User: An aspartate on a helix of my target, a bacterial PTS EIIB type-2 domain-containing protein, sits amid hydrogen-bonding groups from a nanobody.

Target: MKNILLACGSGIATSTAVNGKISKVLDDNGYKGKYKITQCKISETPNKASNYDFLISTTVIPKDLDCESVSGVCFLTGVNTKPTIDRILELMEK

Starting nanobody: EVQLVESGGGLVQPGGSLRLSCAASGFDFDLVWMSWVRQAPGKGLEWVATINTTGESTYYVDSVKGRFTISRDNAKKSLYLQMNSLRAEDTAVYYCARDAIVSLRTLEVPDDLHRGQGTLVTVSS

Co-folded model of the target and the binder:
Amino acid sequence: MKNILLACGSGIATSTAVNGKISKVLDDNGYKGKYKITQCKISETPNKASNYDFLISTTVIPKDLDCESVSGVCFLTGVNTKPTIDRILELMEK
Amino acid sequence: EVQLVESGGGLVQPGGSLRLSCAASGFDFDLVWMSWVRQAPGKGLEWVATINTTGESTYYVDSVKGRFTISRDNAKKSLYLQMNSLRAEDTAVYYCARDAIVSLRTLEVPDDLHRGQGTLVTVSS
């Protein structure tokens, strides 16, 4: 079971759409039922990060967070998603 | 509907070579890690190799390193396994799988892994 923190700017609808795309990627790669995604604002990440296995963020990631982090901007743009997908899947295997 | 169709198996002498193919449909092939698994007669599933979405990272079970090469062609939605220097212990039904995110830490393959019908490779003198 992996606990994933998803941080977005102020847009709730945007973060829900990105959550859906990440969930589809994970499910298609055999992780259905093996993860939990929790959404938060980026301002909350310094206080929450240590409780999660890794962070995906669609905005600027604060420095020195206590977890691995990945930019999820590609899920907003739909461009060049493969390297990010590969990184997420590597983190699932840790 | 997810479909995986393996081909290219056959009878070969020890030291010989075979190239297996897998035709995939019904999912976004180029966004998924793909694996080969095999099942020797009377044995469970064994993970053989995995390839990431771009083909830039590949992973192999120790017993096949240096002999087998996994590759993919995302435009053709196809997965390949080049098997060289074959040994009797490589005799198995080979399956391709999209759900084989076999834990690279444990190397365990789930018994309910979604996979094709398989292709039989027999290595015998």

How do they meet?

Advisor: All structures and binding outcomes here are computed predictions, not laboratory measurements. Numbering runs sequentially along each chain, without an antibody scheme. That aspartate, target Asp86, hydrogen-bonds to binder Trp33 in CDR1 and Asn52 and Thr53 in CDR2. CDR3 reaches target Asp28, Glu93 and Lys94.

User: Binder Val102, in CDR3, grazes target Glu93. Is V102G better, worse or the same for binding?

Advisor: The same, as predicted, so the starting design stays. The glycine backbone hydrogen-bonds to Glu93, without evident benefit.

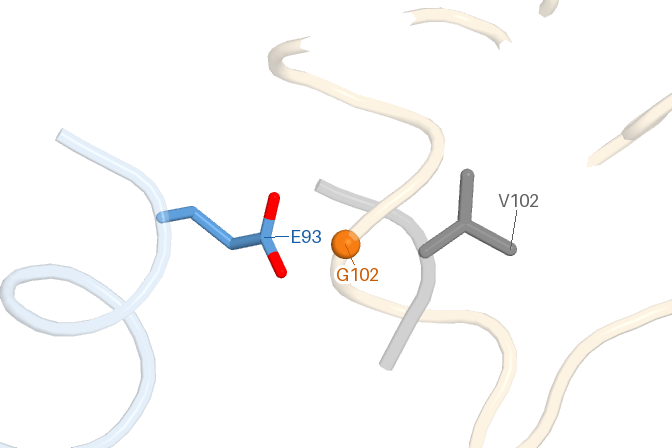
V102G beside target Glu93, with the old side chain gray, the new residue orange and the target blue. Here and below, any dashes link polar atoms that lie close in one sampled model; some don't hold up in repeat predictions, and the text doesn't count them.

User: Binder Thr53 rests against target Lys82 and Asp86, bonding to the latter through side chain and backbone. Does T53H disrupt association?

Advisor: Yes, severely, in the prediction. No reliable complex emerges. Histidine is probably too bulky to replace threonine's small hydroxyl-bearing side chain.

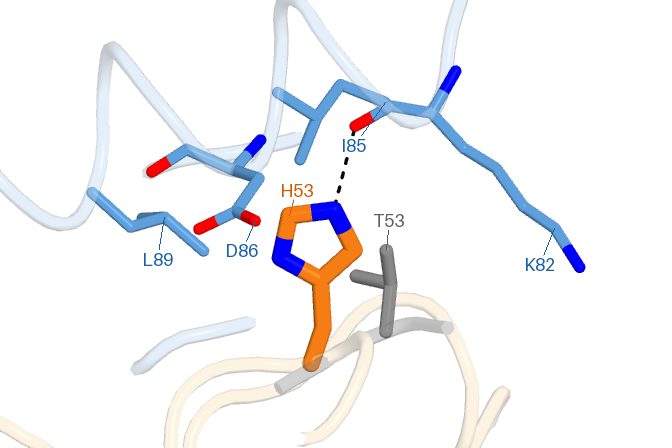
T53H near target Lys82, Ile85, Asp86 and Leu89.

User: In CDR1, Leu31 touches target Ile85 and bonds through its backbone to target Asn29, while Val32 skims target Asp28 and Asn29. Verdict on L31M with V32N?

Advisor: Predicted to be detrimental. Methionine contacts target Lys82 and Ile85, and asparagine bonds to the target Asp28 backbone, but binder Arg105 loses its bond to the target Glu93 backbone. Neither replacement can be blamed alone.

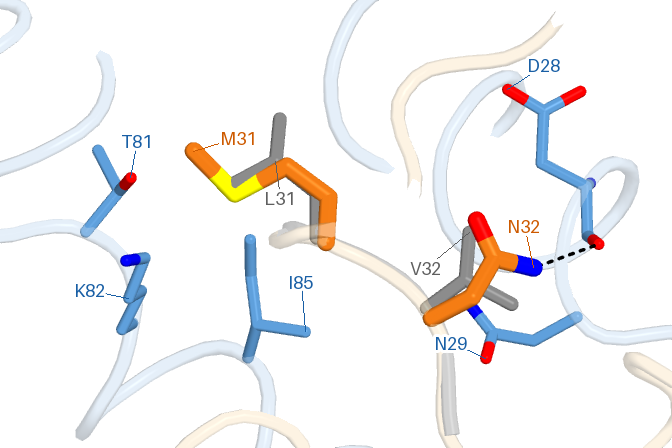
L31M and V32N near target Asp28, Asn29, Lys82 and Ile85.

User: Binder Trp33 lies against target Asp86, Leu89 and Glu90, and binder Arg98 salt-bridges target Asp28. Binder Asp30 and Val102 brush target Lys82 and Glu93, respectively. How does a candidate with D30L, W33Y, R98S and V102T compare?

Advisor: Far worse, by prediction, with no dependable docking. Losing both the large ring and the salt bridge is a plausible cause.

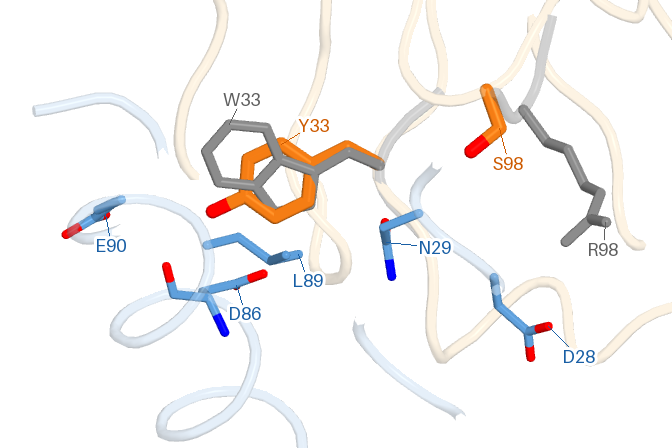
W33Y and R98S overlaid on the earlier pose, near target Asp28, Asp86, Leu89 and Glu90.

User: Besides that packing, binder Trp33 hydrogen-bonds to target Asp86 and, through its backbone, Asn29. Does W33N alone disrupt association?

Advisor: Yes, predicted association suffers greatly, and the binder's placement becomes uncertain. Asparagine can donate hydrogen bonds but presumably lacks the indole's reach and broad surface.

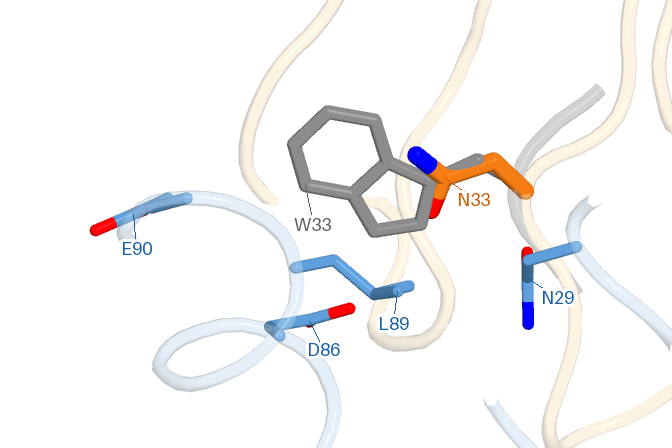
W33N near target Asn29, Asp86, Leu89 and Glu90.

User: Binder Leu31, Asn52 and Thr54 contact target Ile85, Asp86 and Lys82, respectively, and CDR2's Tyr59 grazes target Glu90. Verdict on L31Q, N52P, T54P and Y59F?

Advisor: Strongly detrimental in the model, with no trustworthy pose. The prolines may distort CDR2, though no replacement is isolated.

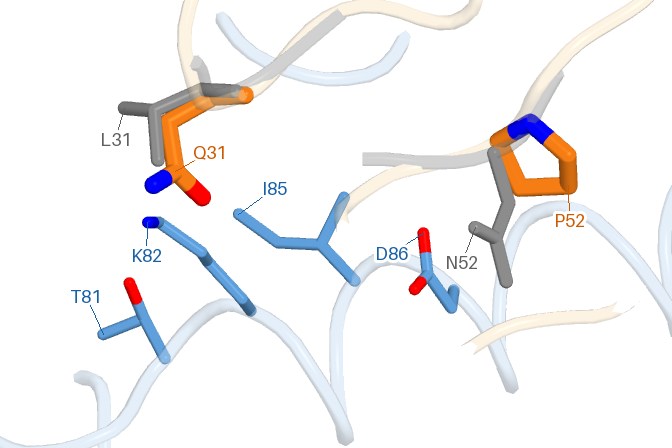
L31Q and N52P overlaid on the earlier pose, near target Lys82, Ile85 and Asp86.

User: In CDR3, Asp99 lightly touches target Asp28 and Gly30, and Ile101 skims target Gly30, Tyr31 and Glu93. Is D99G with I101L better, worse or the same?

Advisor: Better, as computed, making this the best design so far. Glycine grazes target Asn29, and leucine Glu93. Binder Arg105 loses its bonds to the target backbone but escapes the like charge of target Lys2. Removing an acid near this acidic surface may help, though the replacements come together.

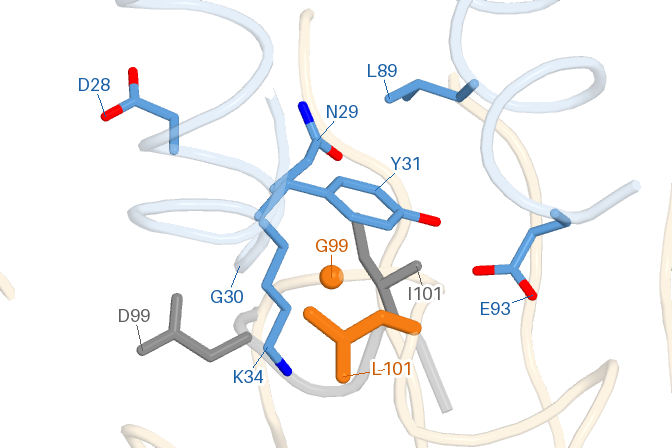
D99G and I101L near target Asp28, Asn29, Tyr31 and Glu93.

User: Binder Thr53 still bonds to target Asp86. Does T53D disrupt association?

Advisor: Yes, the prediction is far worse, with no settled arrangement. Asp86 probably repels the new carboxylate. Together with histidine's result, this suggests a need for something small and uncharged.

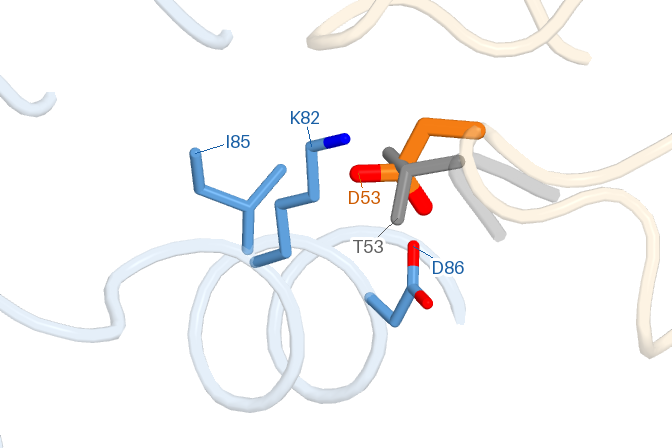
T53D near target Lys82, Ile85 and Asp86.

User: Binder Thr54 leans on target Lys82, and CDR3's Ala100 on target Glu93. Verdict on T54F with A100M?

Advisor: Detrimental, the model says. Both contacts persist and phenylalanine also reaches target Pro83, so the contacts do not explain the decline.

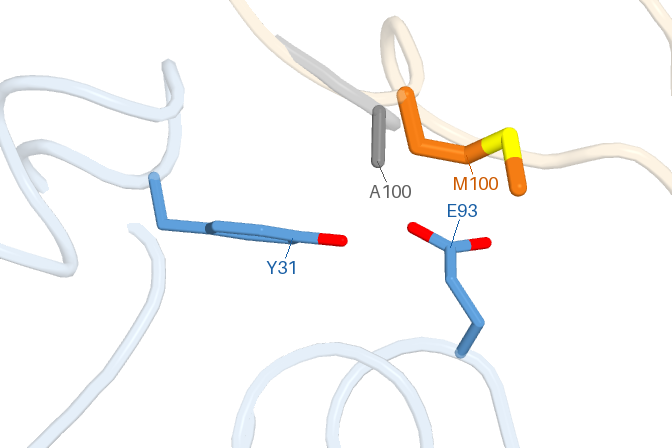
A100M near target Tyr31 and Glu93.

User: Binder Arg98 lies against target Asp28 in a salt bridge. How does R98Y compare with the best design so far?

Advisor: Predicted binding is far worse. Tyrosine hardly reaches that aspartate. Binder Ala100 gains contacts with target Asn29 and Tyr31, which apparently cannot replace the charge pair.

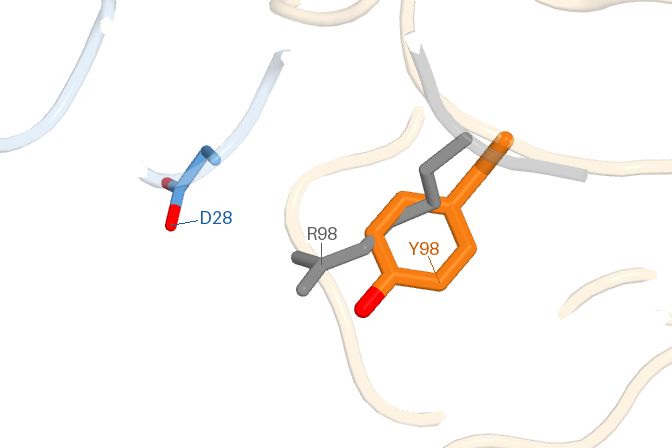
R98Y beside target Asp28.

User: Binder Gly99 just brushes target Asn29. Does G99N disrupt association?

Advisor: No, predicted association improves, and the replacement is kept. Asparagine nestles against Asn29 and hydrogen-bonds to its backbone, probably supplying polar contact without the original aspartate's charge.

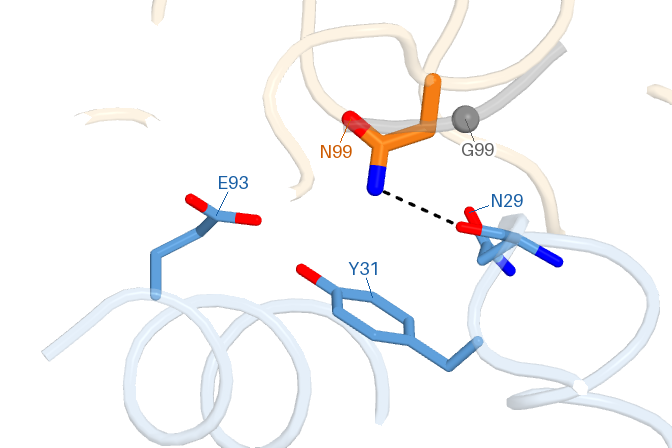
G99N near target Asn29, Tyr31 and Glu93.

User: CDR2's Glu56 has no lasting target contact. Verdict on E56Y?

Advisor: Neutral by prediction, and not adopted. Tyrosine finds no steady partner either.

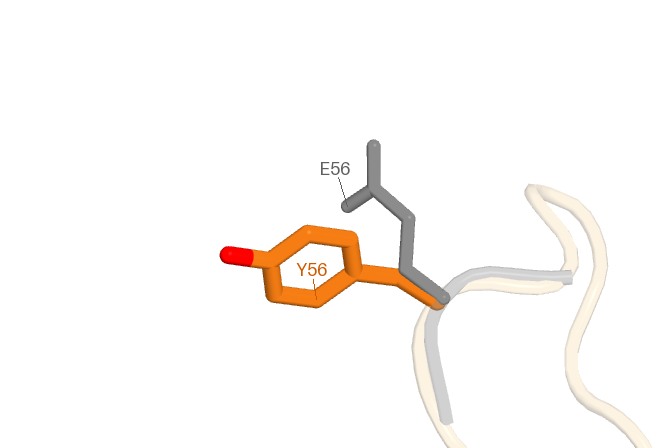
E56Y, with no target residue close enough to draw.

User: Binder Leu101 grazes target Glu93, while binder Val102 touches target Tyr31 and bonds through its backbone to Glu93. Binder Glu56 and CDR3's Glu108 lack stable contacts. Are E56Y, L101P, V102G and E108K together better, worse or the same?

Advisor: Better in the prediction, and all carry forward. Proline sits against target Gly30 and Tyr31, glycine keeps the backbone bond, and binder Asn99 gains a hydrogen bond to Tyr31. Proline may shape the loop, and shedding negative charge may suit this acidic site, but no single replacement earns the credit.

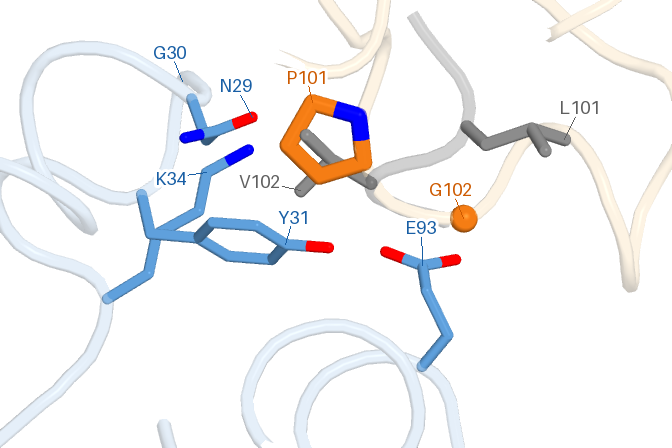
L101P and V102G near target Gly30, Tyr31 and Glu93.

User: Binder Val32 now presses against target Asp28 and Asn29. Does V32G disrupt association?

Advisor: Yes, modelled association weakens. Glycine scarcely meets Asn29. Binder Leu31 gains contact with target Lys82 but loses its backbone bond to Asn29, and binder Trp33 stops packing against target Asp86. Valine probably braces CDR1.

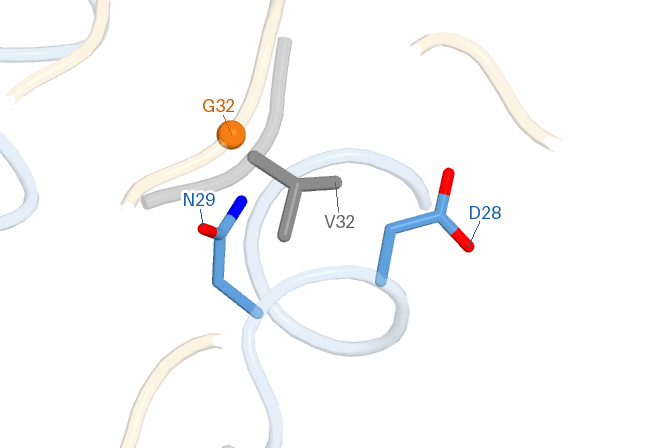
V32G near target Asp28 and Asn29.

User: Binder Asn52 touches and hydrogen-bonds to target Asp86. Verdict on N52H?

Advisor: Computed as neutral, so asparagine stays. Histidine lies against target Asp86 and Glu90, perhaps offsetting the lost bond with wider contact.

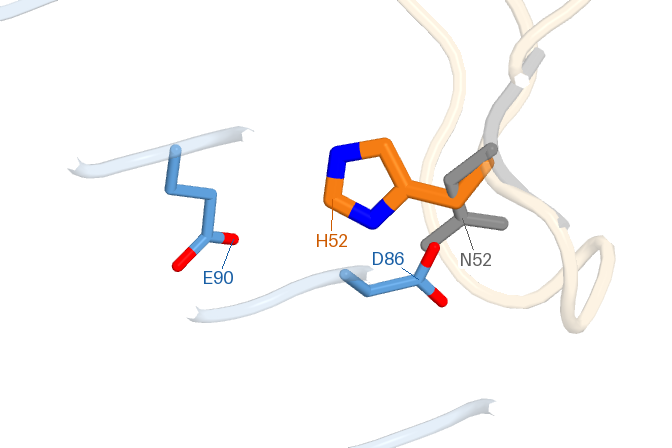
N52H near target Asp86 and Glu90.

User: Binder Asn99 bonds to target Tyr31 and the Asn29 backbone. Is N99T better, worse or the same?

Advisor: About the same in predicted binding, and not kept. Threonine only grazes Asn29, and binder Arg98 loses its salt bridge. New contacts may compensate: binder Thr54 meets target Pro83, and binder Arg105 salt-bridges target Glu93.

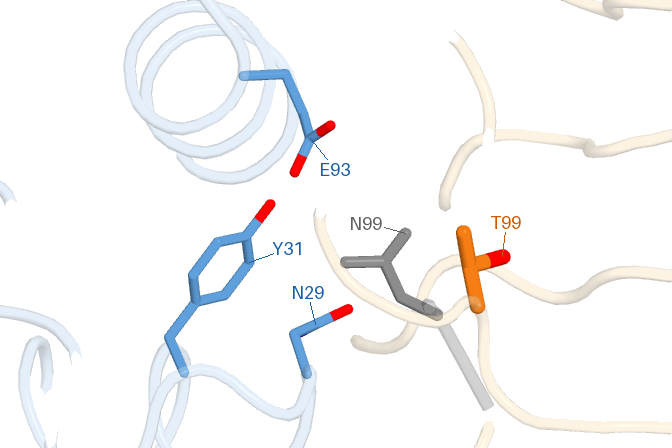
N99T near target Asn29, Tyr31 and Glu93.

User: Starting from those same asparagine contacts, does N99R disrupt association?

Advisor: No, predicted association is essentially unaffected, and asparagine stays. Arginine bonds to target Tyr31, and binder Thr54 again reaches target Pro83. Binder Arg98 again loses its salt bridge, so that loss alone may not explain R98Y.

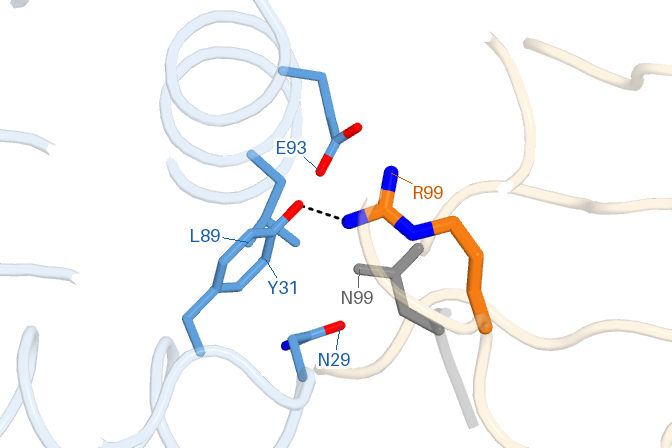
N99R near target Asn29, Tyr31, Leu89 and Glu93.

User: CDR3's Arg105 bonds to the target Glu93 backbone. Verdict on R105K?

Advisor: Neutral in the model, and not retained. Lysine keeps that bond, touches target Lys94 and bonds to its backbone. Either long, positive side chain seems adequate.

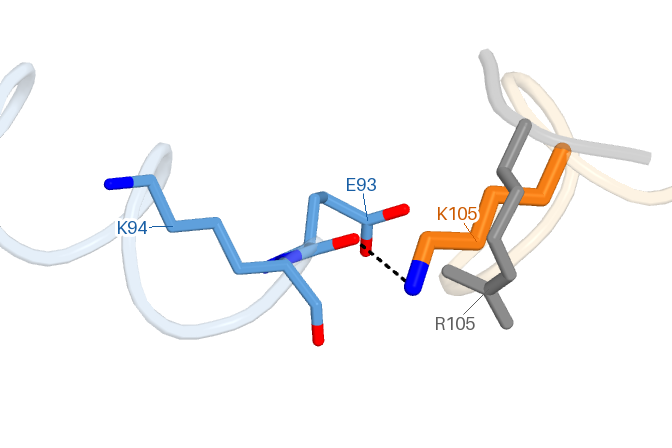
R105K near target Glu93 and Lys94.

User: CDR1's Asp30 skims target Lys82. Is D30N better, worse or the same?

Advisor: Predicted to be about the same, so aspartate stays. Asparagine also skims Lys82. The close approach of like charges between binder Asp28 and target Asp28 disappears, without clear benefit.

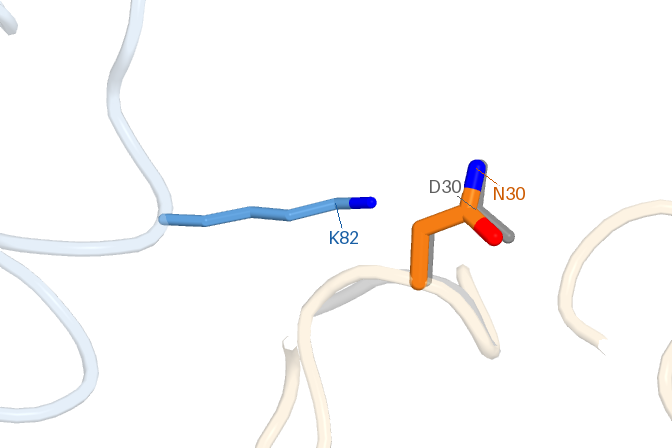
D30N beside target Lys82.

User: Which candidate is best overall?

Advisor: The one carrying E56Y, D99N, I101P, V102G and E108K relative to the start. Its predicted binding is far better, and its interface is confidently modelled.

Final nanobody: EVQLVESGGGLVQPGGSLRLSCAASGFDFDLVWMSWVRQAPGKGLEWVATINTTGYSTYYVDSVKGRFTISRDNAKKSLYLQMNSLRAEDTAVYYCARNAPGSLRTLKVPDDLHRGQGTLVTVSS

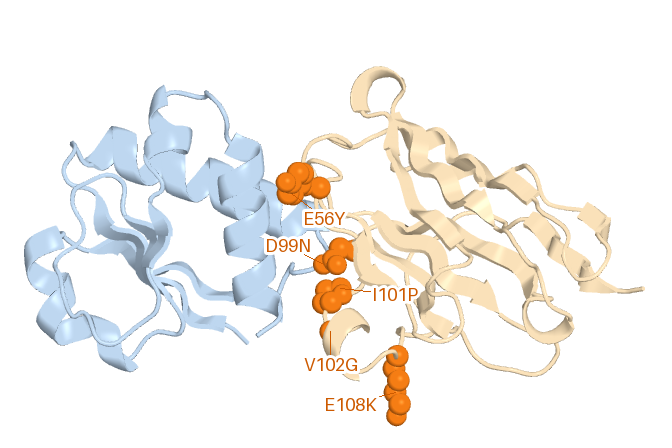
The final complex, with the target pale blue, the binder pale orange and side chains that differ from the start as orange spheres.

User: What does this target want from a binder?

Advisor: Around target Asp86, the predictions favor a broad, hydrogen-bonding ring at binder Trp33 and a small hydroxyl side chain at binder Thr53, while position 52 accepts asparagine or histidine. By target Asp28 and Asn29, they favor the binder's long, positive Arg98 and nonpolar Val32, with its Leu31 against target Ile85.

Along the target's Asn29 to Tyr31 stretch, binder position 99 does better with asparagine than glycine, and threonine or arginine serves similarly. Binder Pro101 and Gly102 are favored as part of a combination that also removes acids, and position 105 takes arginine or lysine.

The predictions argue against bulk or negative charge at binder position 53, shrinking 32 or 33, tyrosine at 98, and enlarging 54 and 100 together. CDR2 prolines are suspect, though seen only alongside other replacements.